# Antibody recognition of a Lactobacillaceae acetyl-CoA carboxylase

Target, acetyl-CoA carboxylase from Lactobacillaceae: MNNDLKLILTRLQQHFQPRRNTRYWVQIVLDPYDHAFNFFFNQQKRQQRLKSIPLHTITGIDLAALEKIVVALQARFQFTIDYVGFTGLRWPQAQTLIQRKKFWEE

Starting Fv, with heavy (HC) and light (LC) chains each numbered sequentially: VH: QVKLVQSGAEVKKPGASVKVSCKASGYSIFFSGIAWVRQAPGQGLEWIGEIYPIIGKINYAQKFQGRATMTADTSTSTVYMELSSLRSEDTAVYYCARDNYSYGGMDVWGQGTTVTVSS VL: DIQMTQSPSSLSASVGDRVTITCQASQDIGDFFNWYQQKPGKAPKLLIYYASELLSGVPSRFSGSGSGTDYTFTISSLQPEDIATYYCQQADSNPLTFGGGTKVEIK

In silico complex, binder last:
Amino acid sequence: MNNDLKLILTRLQQHFQPRRNTRYWVQIVLDPYDHAFNFFFNQQKRQQRLKSIPLHTITGIDLAALEKIVVALQARFQFTIDYVGFTGLRWPQAQTLIQRKKFWEE
Amino acid sequence: QVKLVQSGAEVKKPGASVKVSCKASGYSIFFSGIAWVRQAPGQGLEWIGEIYPIIGKINYAQKFQGRATMTADTSTSTVYMELSSLRSEDTAVYYCARDNYSYGGMDVWGQGTTVTVSS
Amino acid sequence: DIQMTQSPSSLSASVGDRVTITCQASQDIGDFFNWYQQKPGKAPKLLIYYASELLSGVPSRFSGSGSGTDYTFTISSLQPEDIATYYCQQADSNPLTFGGGTKVEIK
């Protein structure tokens, strides 16, 4: 298993406590200045502020490497993934826009 | 493809038990919940309970507490629901469904397992 | 337990008609509220989550609205393939509970 993938899943397991009236998703933020991809686990309980938990930061990879990691993550969890800072970018392999999608479409 | 495949139809006598399996493919059940919902003939939908493999938590509706037992085998991606002390009113189609925490709803359903309880 | 009162229990409409189904919760559930479609002999299918969000691939003629205790499901132009029973569901607290269903038929 890829080391970045293992770290993301381990942190996710440590912080995921399933509850009713709470919404869960993963967010990936592109920092183009440092070529960094920041992964967050977001939780929002009804009528409460967003809780955002840092999962991991990956540096030194391109979109093709990120694409492989995202595909592998979505094989392991069913959280939707929001993308921040990817406007207009496309996955190199899939040739589709990088944007939130429903995992049942895979 | 993501799918849930359930075991086949069962015919049981009152007082017996039934165990229904639900096998997931195309995704890992570890980070998701599996709920069980039943539907009596001509009736609506009734939630039985849910299991969360990641934390080993099981929640039953009060009506089924003490009669329903849910287990998971993550190595085979299979969840089980056993209902004991069967009565005629337990005759129903039993569904497993994936609880999706990004949607707050059951986004993938098994095909259903018909359980008939008759004397 | 949270009761979900759904109405009507059945309706008949012509192709192209606007169809409206309502659901009322016995307490405030916010937007933790879903709509399902069930065709005869099939498992239910999630159409709308968080009261108003369409799942990807669900036709745009379906919509949902409401919050708190009162929710509405609308089919803007009924199609033959929309013959089904529709269920609302609260997802705010356990046990999850469904409305009694609305059977939609074509005249």
């Amino acid at each position: 298993m890829n080391n970045d993938l293992k770290l993301i899943l381990t942190r996710l397991q440590q912080h995921f406590q399933p509850r009713r009236n709470t919404r869960y998703w993963v967010q990936i933020v592109l920092d183009p200045y440092d070529h960094a991809f920041n992964f967050f686990f977001n939780q929002q309980k009804r009528q409460q502020r967003l809780k955002s938990i840092p999962l991991h930061t990956i540096t030194g990879i391109d979109l093709a490497a990120l694409e492989k990691i995202v595909v592998a993550l979505q094989a392991r969890f069913q959280f939707t993934i929001d993308y921040v800072g990817f406007t207009g970018l496309r996955w190199p392999q899939a040739q589709t826009l990088i944007q939130r999608k429903k995992f049942w479409e895979e | 493809q993501v799918k849930l495949v359930q075991s086949g139809a069962e015919v049981k006598k009152p007082g017996a038990s039934v165990k229904v399996s639900c096998k997931a493919s195309g995704y890992s059940i570890f980070f998701s919940g599996i709920a069980w919902v039943r539907q009596a003939p001509g009736q609506g939908l009734e939630w039985i309970g849910e299991i969360y493999p990641i934390i080993g938590k099981i929640n039953y509706a009060q009506k089924f507490q003490g009669r329903a037992t849910m287990t998971a085998d993550t190595s085979t991606s299979t969840v089980y629901m056993e209902l004991s002390s069967l009565r005629s009113e337990d005759t129903a189609v039993y569904y497993c469904a994936r609880d999706n925490y990004s949607y707050g709803g059951m986004d993938v359903w098994g095909q259903g397992t018909t359980v008939t309880v008759s004397s | 337990d949270i009761q979900m009162t759904q109405s009507p229990s059945s309706l008949s409409a012509s192709v192209g008609d606007r169809v409206t189904i309502t659901c009322q919760a016995s307490q405030d559930i916010g937007d933790f509220f879903n709509w399902y479609q069930q065709k005869p002999g099939k498992a239910p299918k999630l159409l709308i989550y968080y009261a108003s969000e369409l799942l990807s691939g669900v036709p745009s003629r379906f919509s949902g609205s409401g919050s708190g205790t009162d929710y509405t499901f609308t089919i803007s132009s009924l199609q033959p393939e929309d013959i089904a029973t529709y269920y609302c569901q609260q997802a705010d607290s356990n046990p999850l509970t469904f409305g009694g269903g609305t059977k939609v038929e074509i005249k």

Every structure described here, and every gain, loss or neutral effect, was computed rather than measured.

## HC F31G/LC G30L

The pair HC F31G/LC G30L was predicted to be severely damaging. In the starting design, HC F31 in CDR-H1 lay against target L9, L12, Q13, F77 and F79, a largely hydrophobic patch, while LC G30 in CDR-L1 only grazed target R46. The mutant could not be placed reliably on the target. Removal of the aromatic ring was the likelier cause, although the two mutations were not separated.

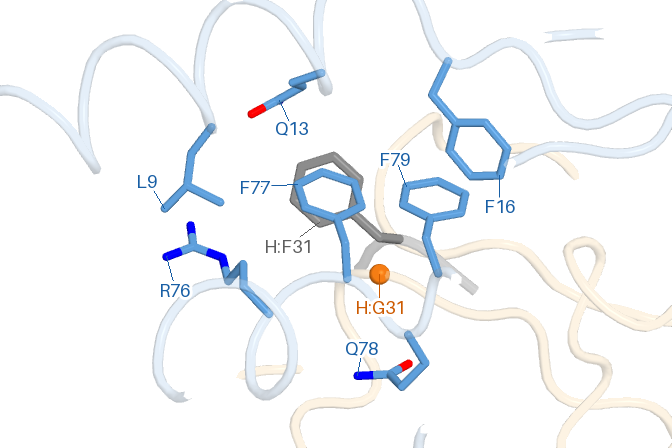
HC F31G, with the old side chain in gray, the new residue in orange, and target residues including L9, Q13, F77 and F79 in blue. In every panel, a dashed line is a polar contact in that particular model; the text counts only contacts that most of the models share.

## HC D99S/LC G30S

Also made on the starting design, HC D99S/LC G30S was predicted to be damaging. HC D99 in CDR-H3 had formed a salt bridge with target R20, whereas serine found no stable partner. LC S30 settled against target R46, but the antibody shifted and CDR-H1 lost contacts with target R76 and Q78. New contacts, including a salt bridge from LC D31 to target R46, apparently did not compensate.

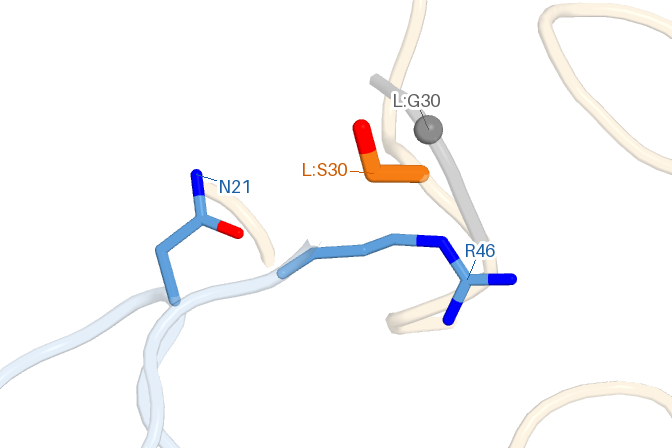
LC G30S beside target N21 and R46.

## HC Y27Q/I55R

HC Y27Q/I55R was predicted to be advantageous, and this design became the current lead. In CDR-H1, tyrosine had simply rested on target Q78; glutamine kept that contact and added hydrogen bonds to the backbone of target Q74 and F77. In CDR-H2, arginine exchanged the contact of isoleucine with target P18 for one with Q17, and bonded to the backbone of target Q13, Q14 and F16. Both new side chains thus offered donors near helix ends, where carbonyls often lack partners. Either could have accounted for the gain.

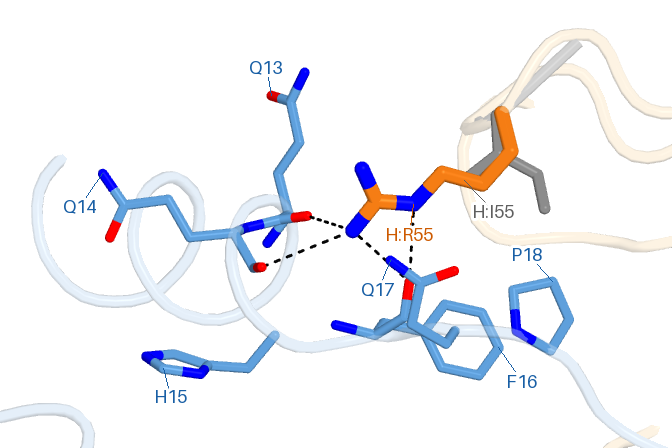
HC I55R alongside the target stretch from Q13 to P18.

## HC S102A/LC S56Y

Relative to the current lead, HC S102A/LC S56Y was predicted to be damaging. HC S102 in CDR-H3 had hydrogen-bonded to the backbone of target Y24 and to both backbone and side chain of T80. Alanine, lacking the hydroxyl, scarcely reached them. In CDR-L2, LC Y56 met target F103 and W104 in place of K102, but this aromatic packing seemed a poor exchange for the polar network.

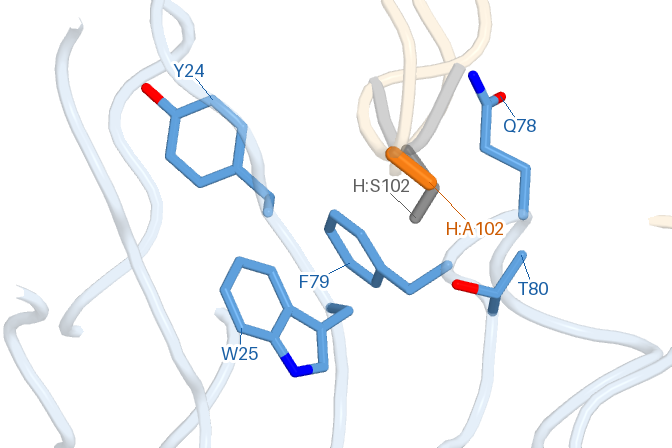
HC S102A with target Y24, F79 and T80.

## HC N100G/LC A91K

For HC N100G/LC A91K, the predicted effect was damaging. Glycine gave up most of the contact between HC N100 and target Q78, and may have loosened CDR-H3. The lysine in CDR-L3, like the alanine before it, only brushed target R20 and N21. Its positive charge near an arginine could explain why the salt bridge between HC D99 and target R20 disappeared.

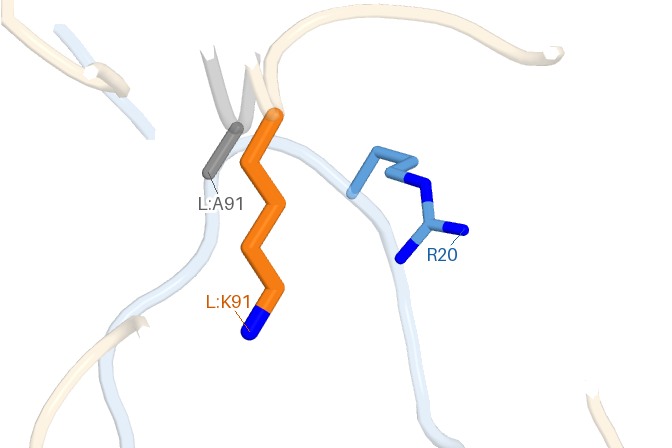
LC A91K near target R20.

## HC F31L/LC S56R

Combining HC F31L with LC S56R was predicted to be damaging. Leucine retained contact with target Q13 and F77 but no longer reached L9, L12 or F79. LC R56 stayed against target K102 and added E105. Together with the earlier glycine mutation, this suggested that the hydrophobic patch needed the size and shape of a ring at HC 31.

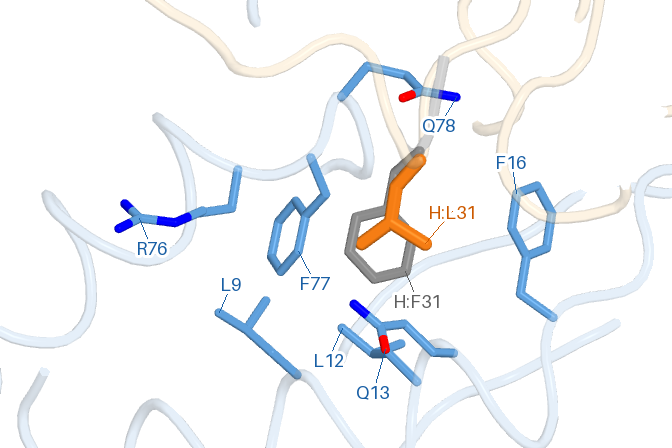
HC F31L amid target L9, L12, Q13, F16 and F77.

## HC Y52H/LC S93K

The mutations HC Y52H/LC S93K were predicted to be advantageous, and both entered the current lead. Histidine in CDR-H2 sat against target P18 as tyrosine had, while lysine in CDR-L3 lost the marginal contact of serine with target R20. These direct contacts did not explain the gain. It may have been indirect, since HC K57 acquired a hydrogen bond to the backbone of target P18, and the backbone of HC Y101 gained one to target Q78.

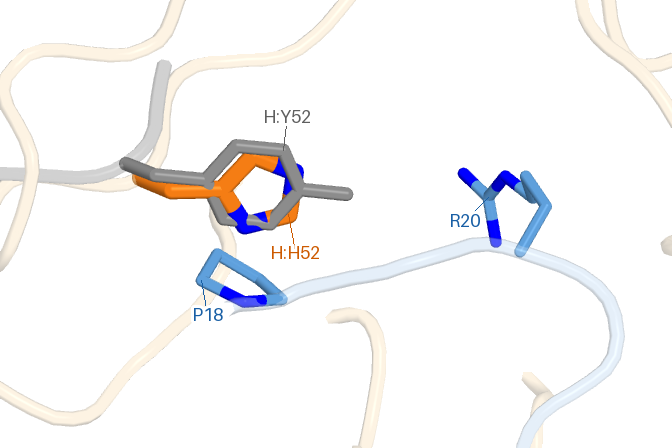
HC Y52H next to target P18 and R20.

## HC R55S/Y101G

Introducing HC R55S/Y101G was predicted to be damaging. Serine appeared too short to reach the target backbone that HC R55 had held. Glycine at HC 101 in CDR-H3 preserved a main-chain hydrogen bond with target Y24, but surrendered the packing of tyrosine against target F16, P18, Y24, Q78 and F79. Either loss could have contributed.

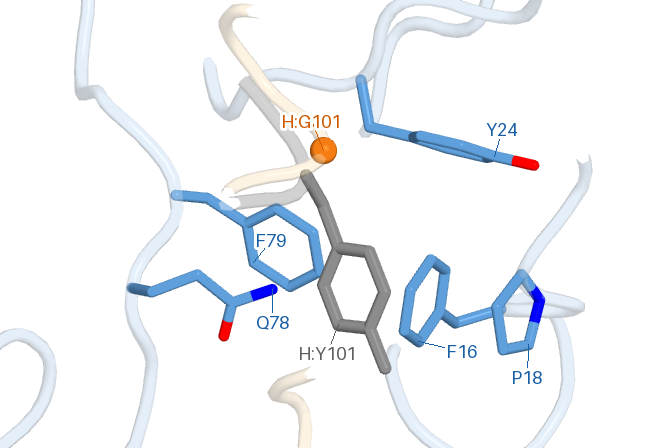
HC Y101G facing target F16, P18, Y24, Q78 and F79.

## HC R55M/N100T

HC R55M/N100T was predicted to be strongly damaging. Methionine lay against target F16 and P18 but could not donate the hydrogen bonds of arginine. HC T100 packed more closely on target Q78 than asparagine had, yet neighboring HC Y101 lost its main-chain bonds to target Y24 and Q78, perhaps because the branched threonine distorted the loop. Added packing did not appear to replace lost hydrogen bonds.

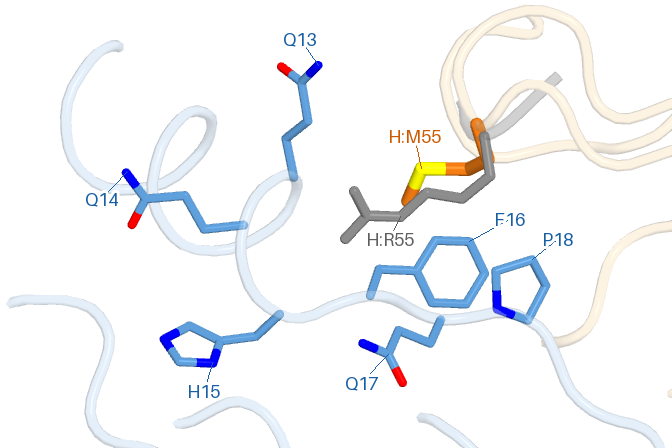
HC R55M with target Q13, Q14, F16 and P18.

## HC F30T/Y101P

The design carrying HC F30T/Y101P was predicted to be tolerated, with little net change, and the current lead was kept. Threonine in CDR-H1 lost the contact of phenylalanine with target Q13. Proline lost target P18 and a main-chain bond to Q78, but preserved the other packing of tyrosine and the bond with target Y24. HC S32 meanwhile gained a hydrogen bond to target Q78. Neither aromatic ring therefore seemed indispensable.

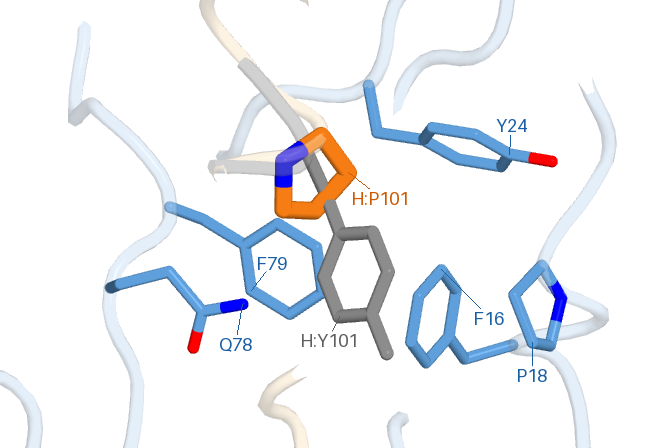
HC Y101P beside target F16, Y24, Q78 and F79.

## HC Q27Y/H52Y

Restoring two starting residues through HC Q27Y/H52Y was predicted to be damaging. HC Y27 touched target Q78 without bonding to the backbone of Q74 and F77. HC Y52 still met target P18, but the hydrogen bonds from HC K57 and HC Y101 that had arrived with histidine vanished. At least one of HC Q27 and HC H52 thus appeared to matter.

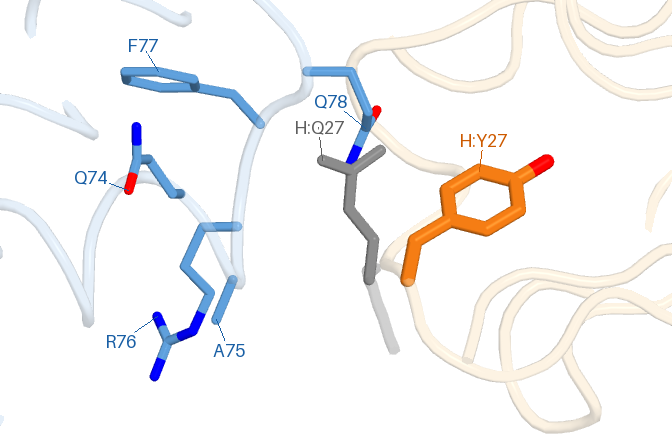
HC Q27Y along the target segment from Q74 to Q78.

## HC E50Q/LC Y49W

HC E50Q/LC Y49W was predicted to be tolerated and was not carried forward. In CDR-H2, glutamine replaced a salt bridge to target R20 with a hydrogen bond, which may have sufficed because HC D99 still supplied a countercharge. In the framework, LC Y49 had only skimmed target R23 and R100, and tryptophan made no lasting contact.

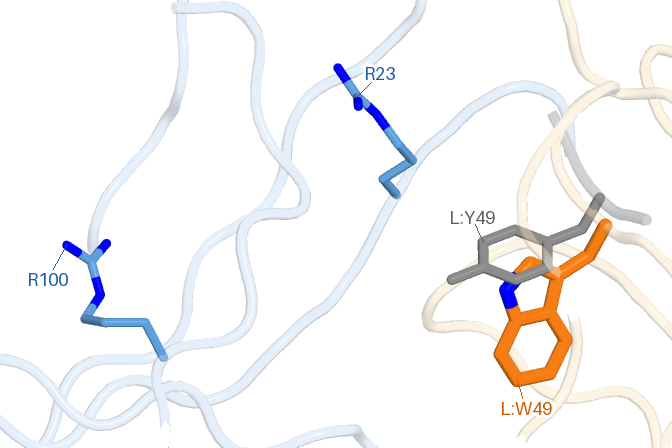
LC Y49W near target R23 and R100.

## HC S32R/LC L96Q

Together, HC S32R/LC L96Q were predicted to be highly damaging. Serine in CDR-H1 had hardly touched target Q78, whereas arginine bonded to the backbone of target R76 and F77. However, HC Q27 lost its own bonds to target Q74 and F77, suggesting competition for one stretch of backbone. In CDR-L3, LC Q96 lay against target R20 as leucine had, while LC K93 came close to the similarly charged target R46.

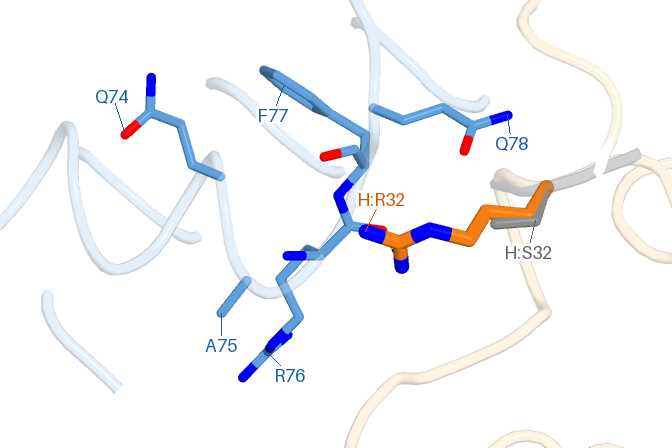
HC S32R with target Q74, R76, F77 and Q78.

## HC N100S/LC L96F

The effect of HC N100S/LC L96F was predicted to be damaging. Local contacts changed little: HC 100 still grazed target Q78, and LC 96 still met target R20. Elsewhere, the salt bridge from HC D99 to target R20 broke, and target R46 switched partners from LC D28 to LC D31. An altered CDR-H3 or the bulkier ring may have disturbed the arrangement around target R20.

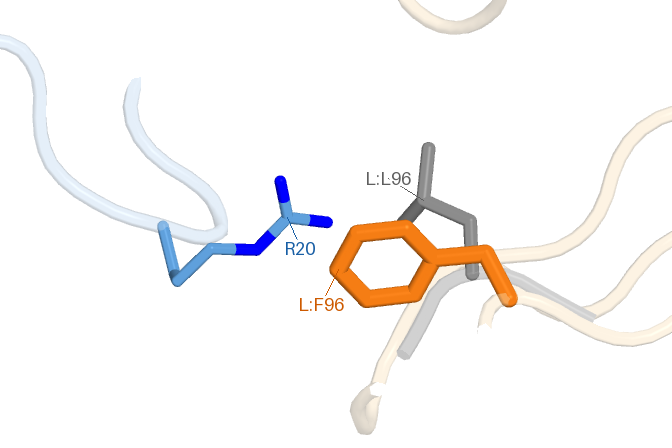
LC L96F next to target R20.

## HC G26T/N100D

The pair HC G26T/N100D was predicted to be severely damaging. Threonine lost the faint contact of glycine with target A75, and aspartate remained as peripheral to target Q78 as asparagine had been. The larger changes fell elsewhere in CDR-H1, where HC Q27 lost both bonds to the target backbone and HC F30 left target Q13. Glycine may have permitted a loop shape that threonine could not, although the new charge at HC 100 could also have been costly.

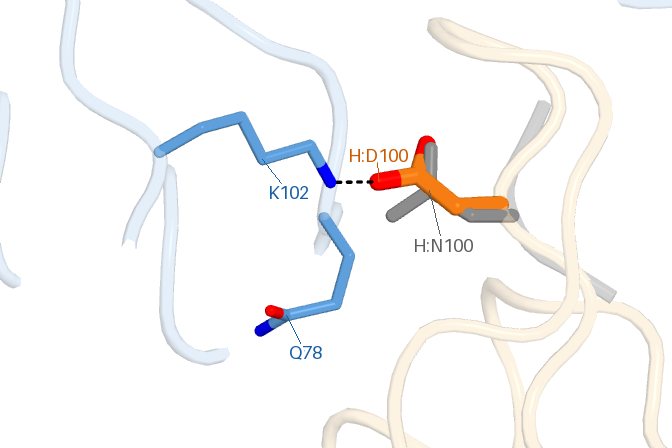
HC N100D with target Q78 and K102.

## LC S56M/L96E

LC S56M/L96E was predicted to be tolerated, leaving the current lead in place. Methionine gave up the contact of serine with target K102 and only brushed R100. Glutamate kept the packing of leucine against target R20 and added a salt bridge. That arginine already had two acidic partners, so a third may have offered little.

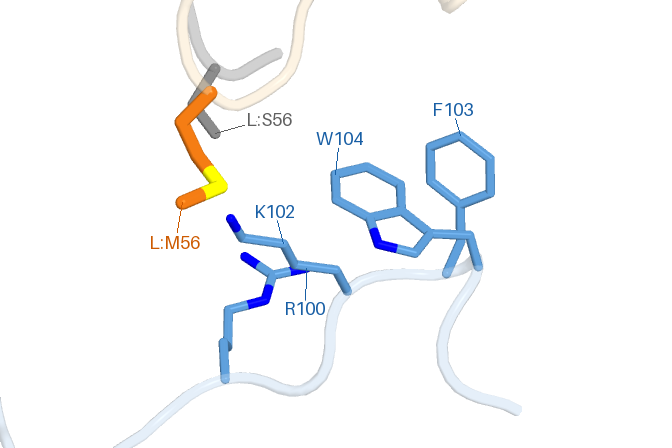
LC S56M near target R100, K102, F103 and W104.

## HC S102N/LC S56Q

Pairing HC S102N with LC S56Q was predicted to be strongly damaging. Asparagine still bonded to target T80, but lost the bond of serine to the backbone of target Y24, and HC Y101 lost its own main-chain bond there. LC Q56 left target K102 for a glancing contact with E106. Because losing that lysine contact had been tolerated in the preceding design, a poor fit of the larger side chain at HC 102 was the likelier cause.

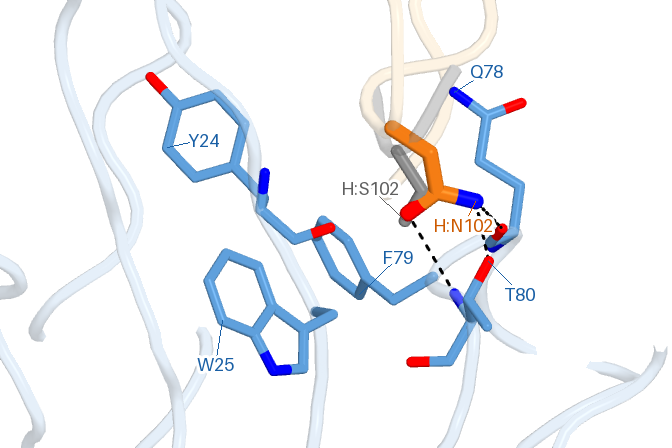
HC S102N beside target Y24, W25 and T80.

## HC Y101N/LC F32W

HC Y101N/LC F32W was predicted to be advantageous and became the current lead. Asparagine kept the packing against target F16 and Y24 and the main-chain bond to Y24. It gave up target P18 and F79, but its amide bonded to Q78. In CDR-L1, tryptophan retained the contacts of phenylalanine with target N21 and T22 and traded R23 and R46 for W104. The new polar and aromatic contacts may jointly have outweighed the losses, which included the salt bridge from LC D28 to target R46.

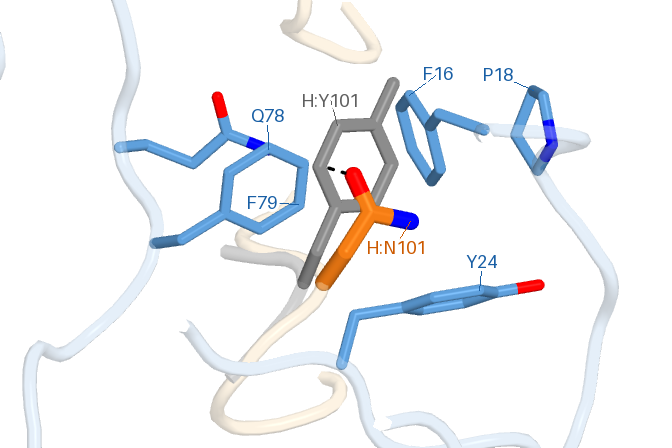
HC Y101N among target F16, P18, Y24, Q78 and F79.

## HC Y27Q/Y52H/I55R/Y101N with LC F32W/S93K

The best design overall carried these six mutations. Together they were predicted to be highly advantageous relative to the start, and the interface was modelled with confidence.

Final sequence: VH: QVKLVQSGAEVKKPGASVKVSCKASGQSIFFSGIAWVRQAPGQGLEWIGEIHPIRGKINYAQKFQGRATMTADTSTSTVYMELSSLRSEDTAVYYCARDNNSYGGMDVWGQGTTVTVSS VL: DIQMTQSPSSLSASVGDRVTITCQASQDIGDWFNWYQQKPGKAPKLLIYYASELLSGVPSRFSGSGSGTDYTFTISSLQPEDIATYYCQQADKNPLTFGGGTKVEIK

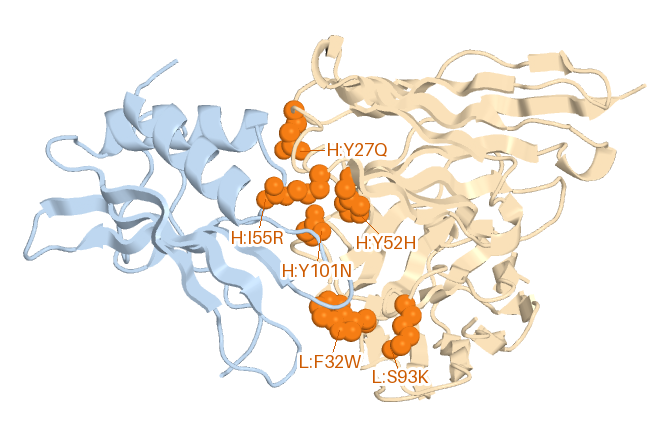
The whole final complex, with the target in pale blue, the antibody in pale orange and the mutated side chains as orange spheres.

## What the predictions favored against this target

The predictions favored an aromatic anchor flanked by hydrogen bonds to the target backbone. HC F31 covered the hydrophobic patch around target L9, L12, F77 and F79, while the long donors HC Q27 and HC R55 reached the two helix ends. A small hydroxyl side chain at HC 102 suited the space by target Y24 and T80. Target R20 called for an acidic partner, with HC D99 seemingly more important than HC E50.

HC 101 accepted tyrosine, proline or asparagine, all of which kept side-chain packing and the main-chain bond to target Y24. HC H52 against target P18 and LC W32 against target W104 belonged to favored designs, although no mutation was tested alone.

The changes to avoid, by inference from these pairs, were shrinking HC F31, stripping donors from HC 27 or HC 55, replacing HC S102, neutralizing HC D99, and adding bulk at HC 26 or HC 32 or positive charge near target R20. Every design that altered HC N100 was also predicted to be damaging. New contacts generally failed to pay when they displaced established hydrogen bonds to the target backbone.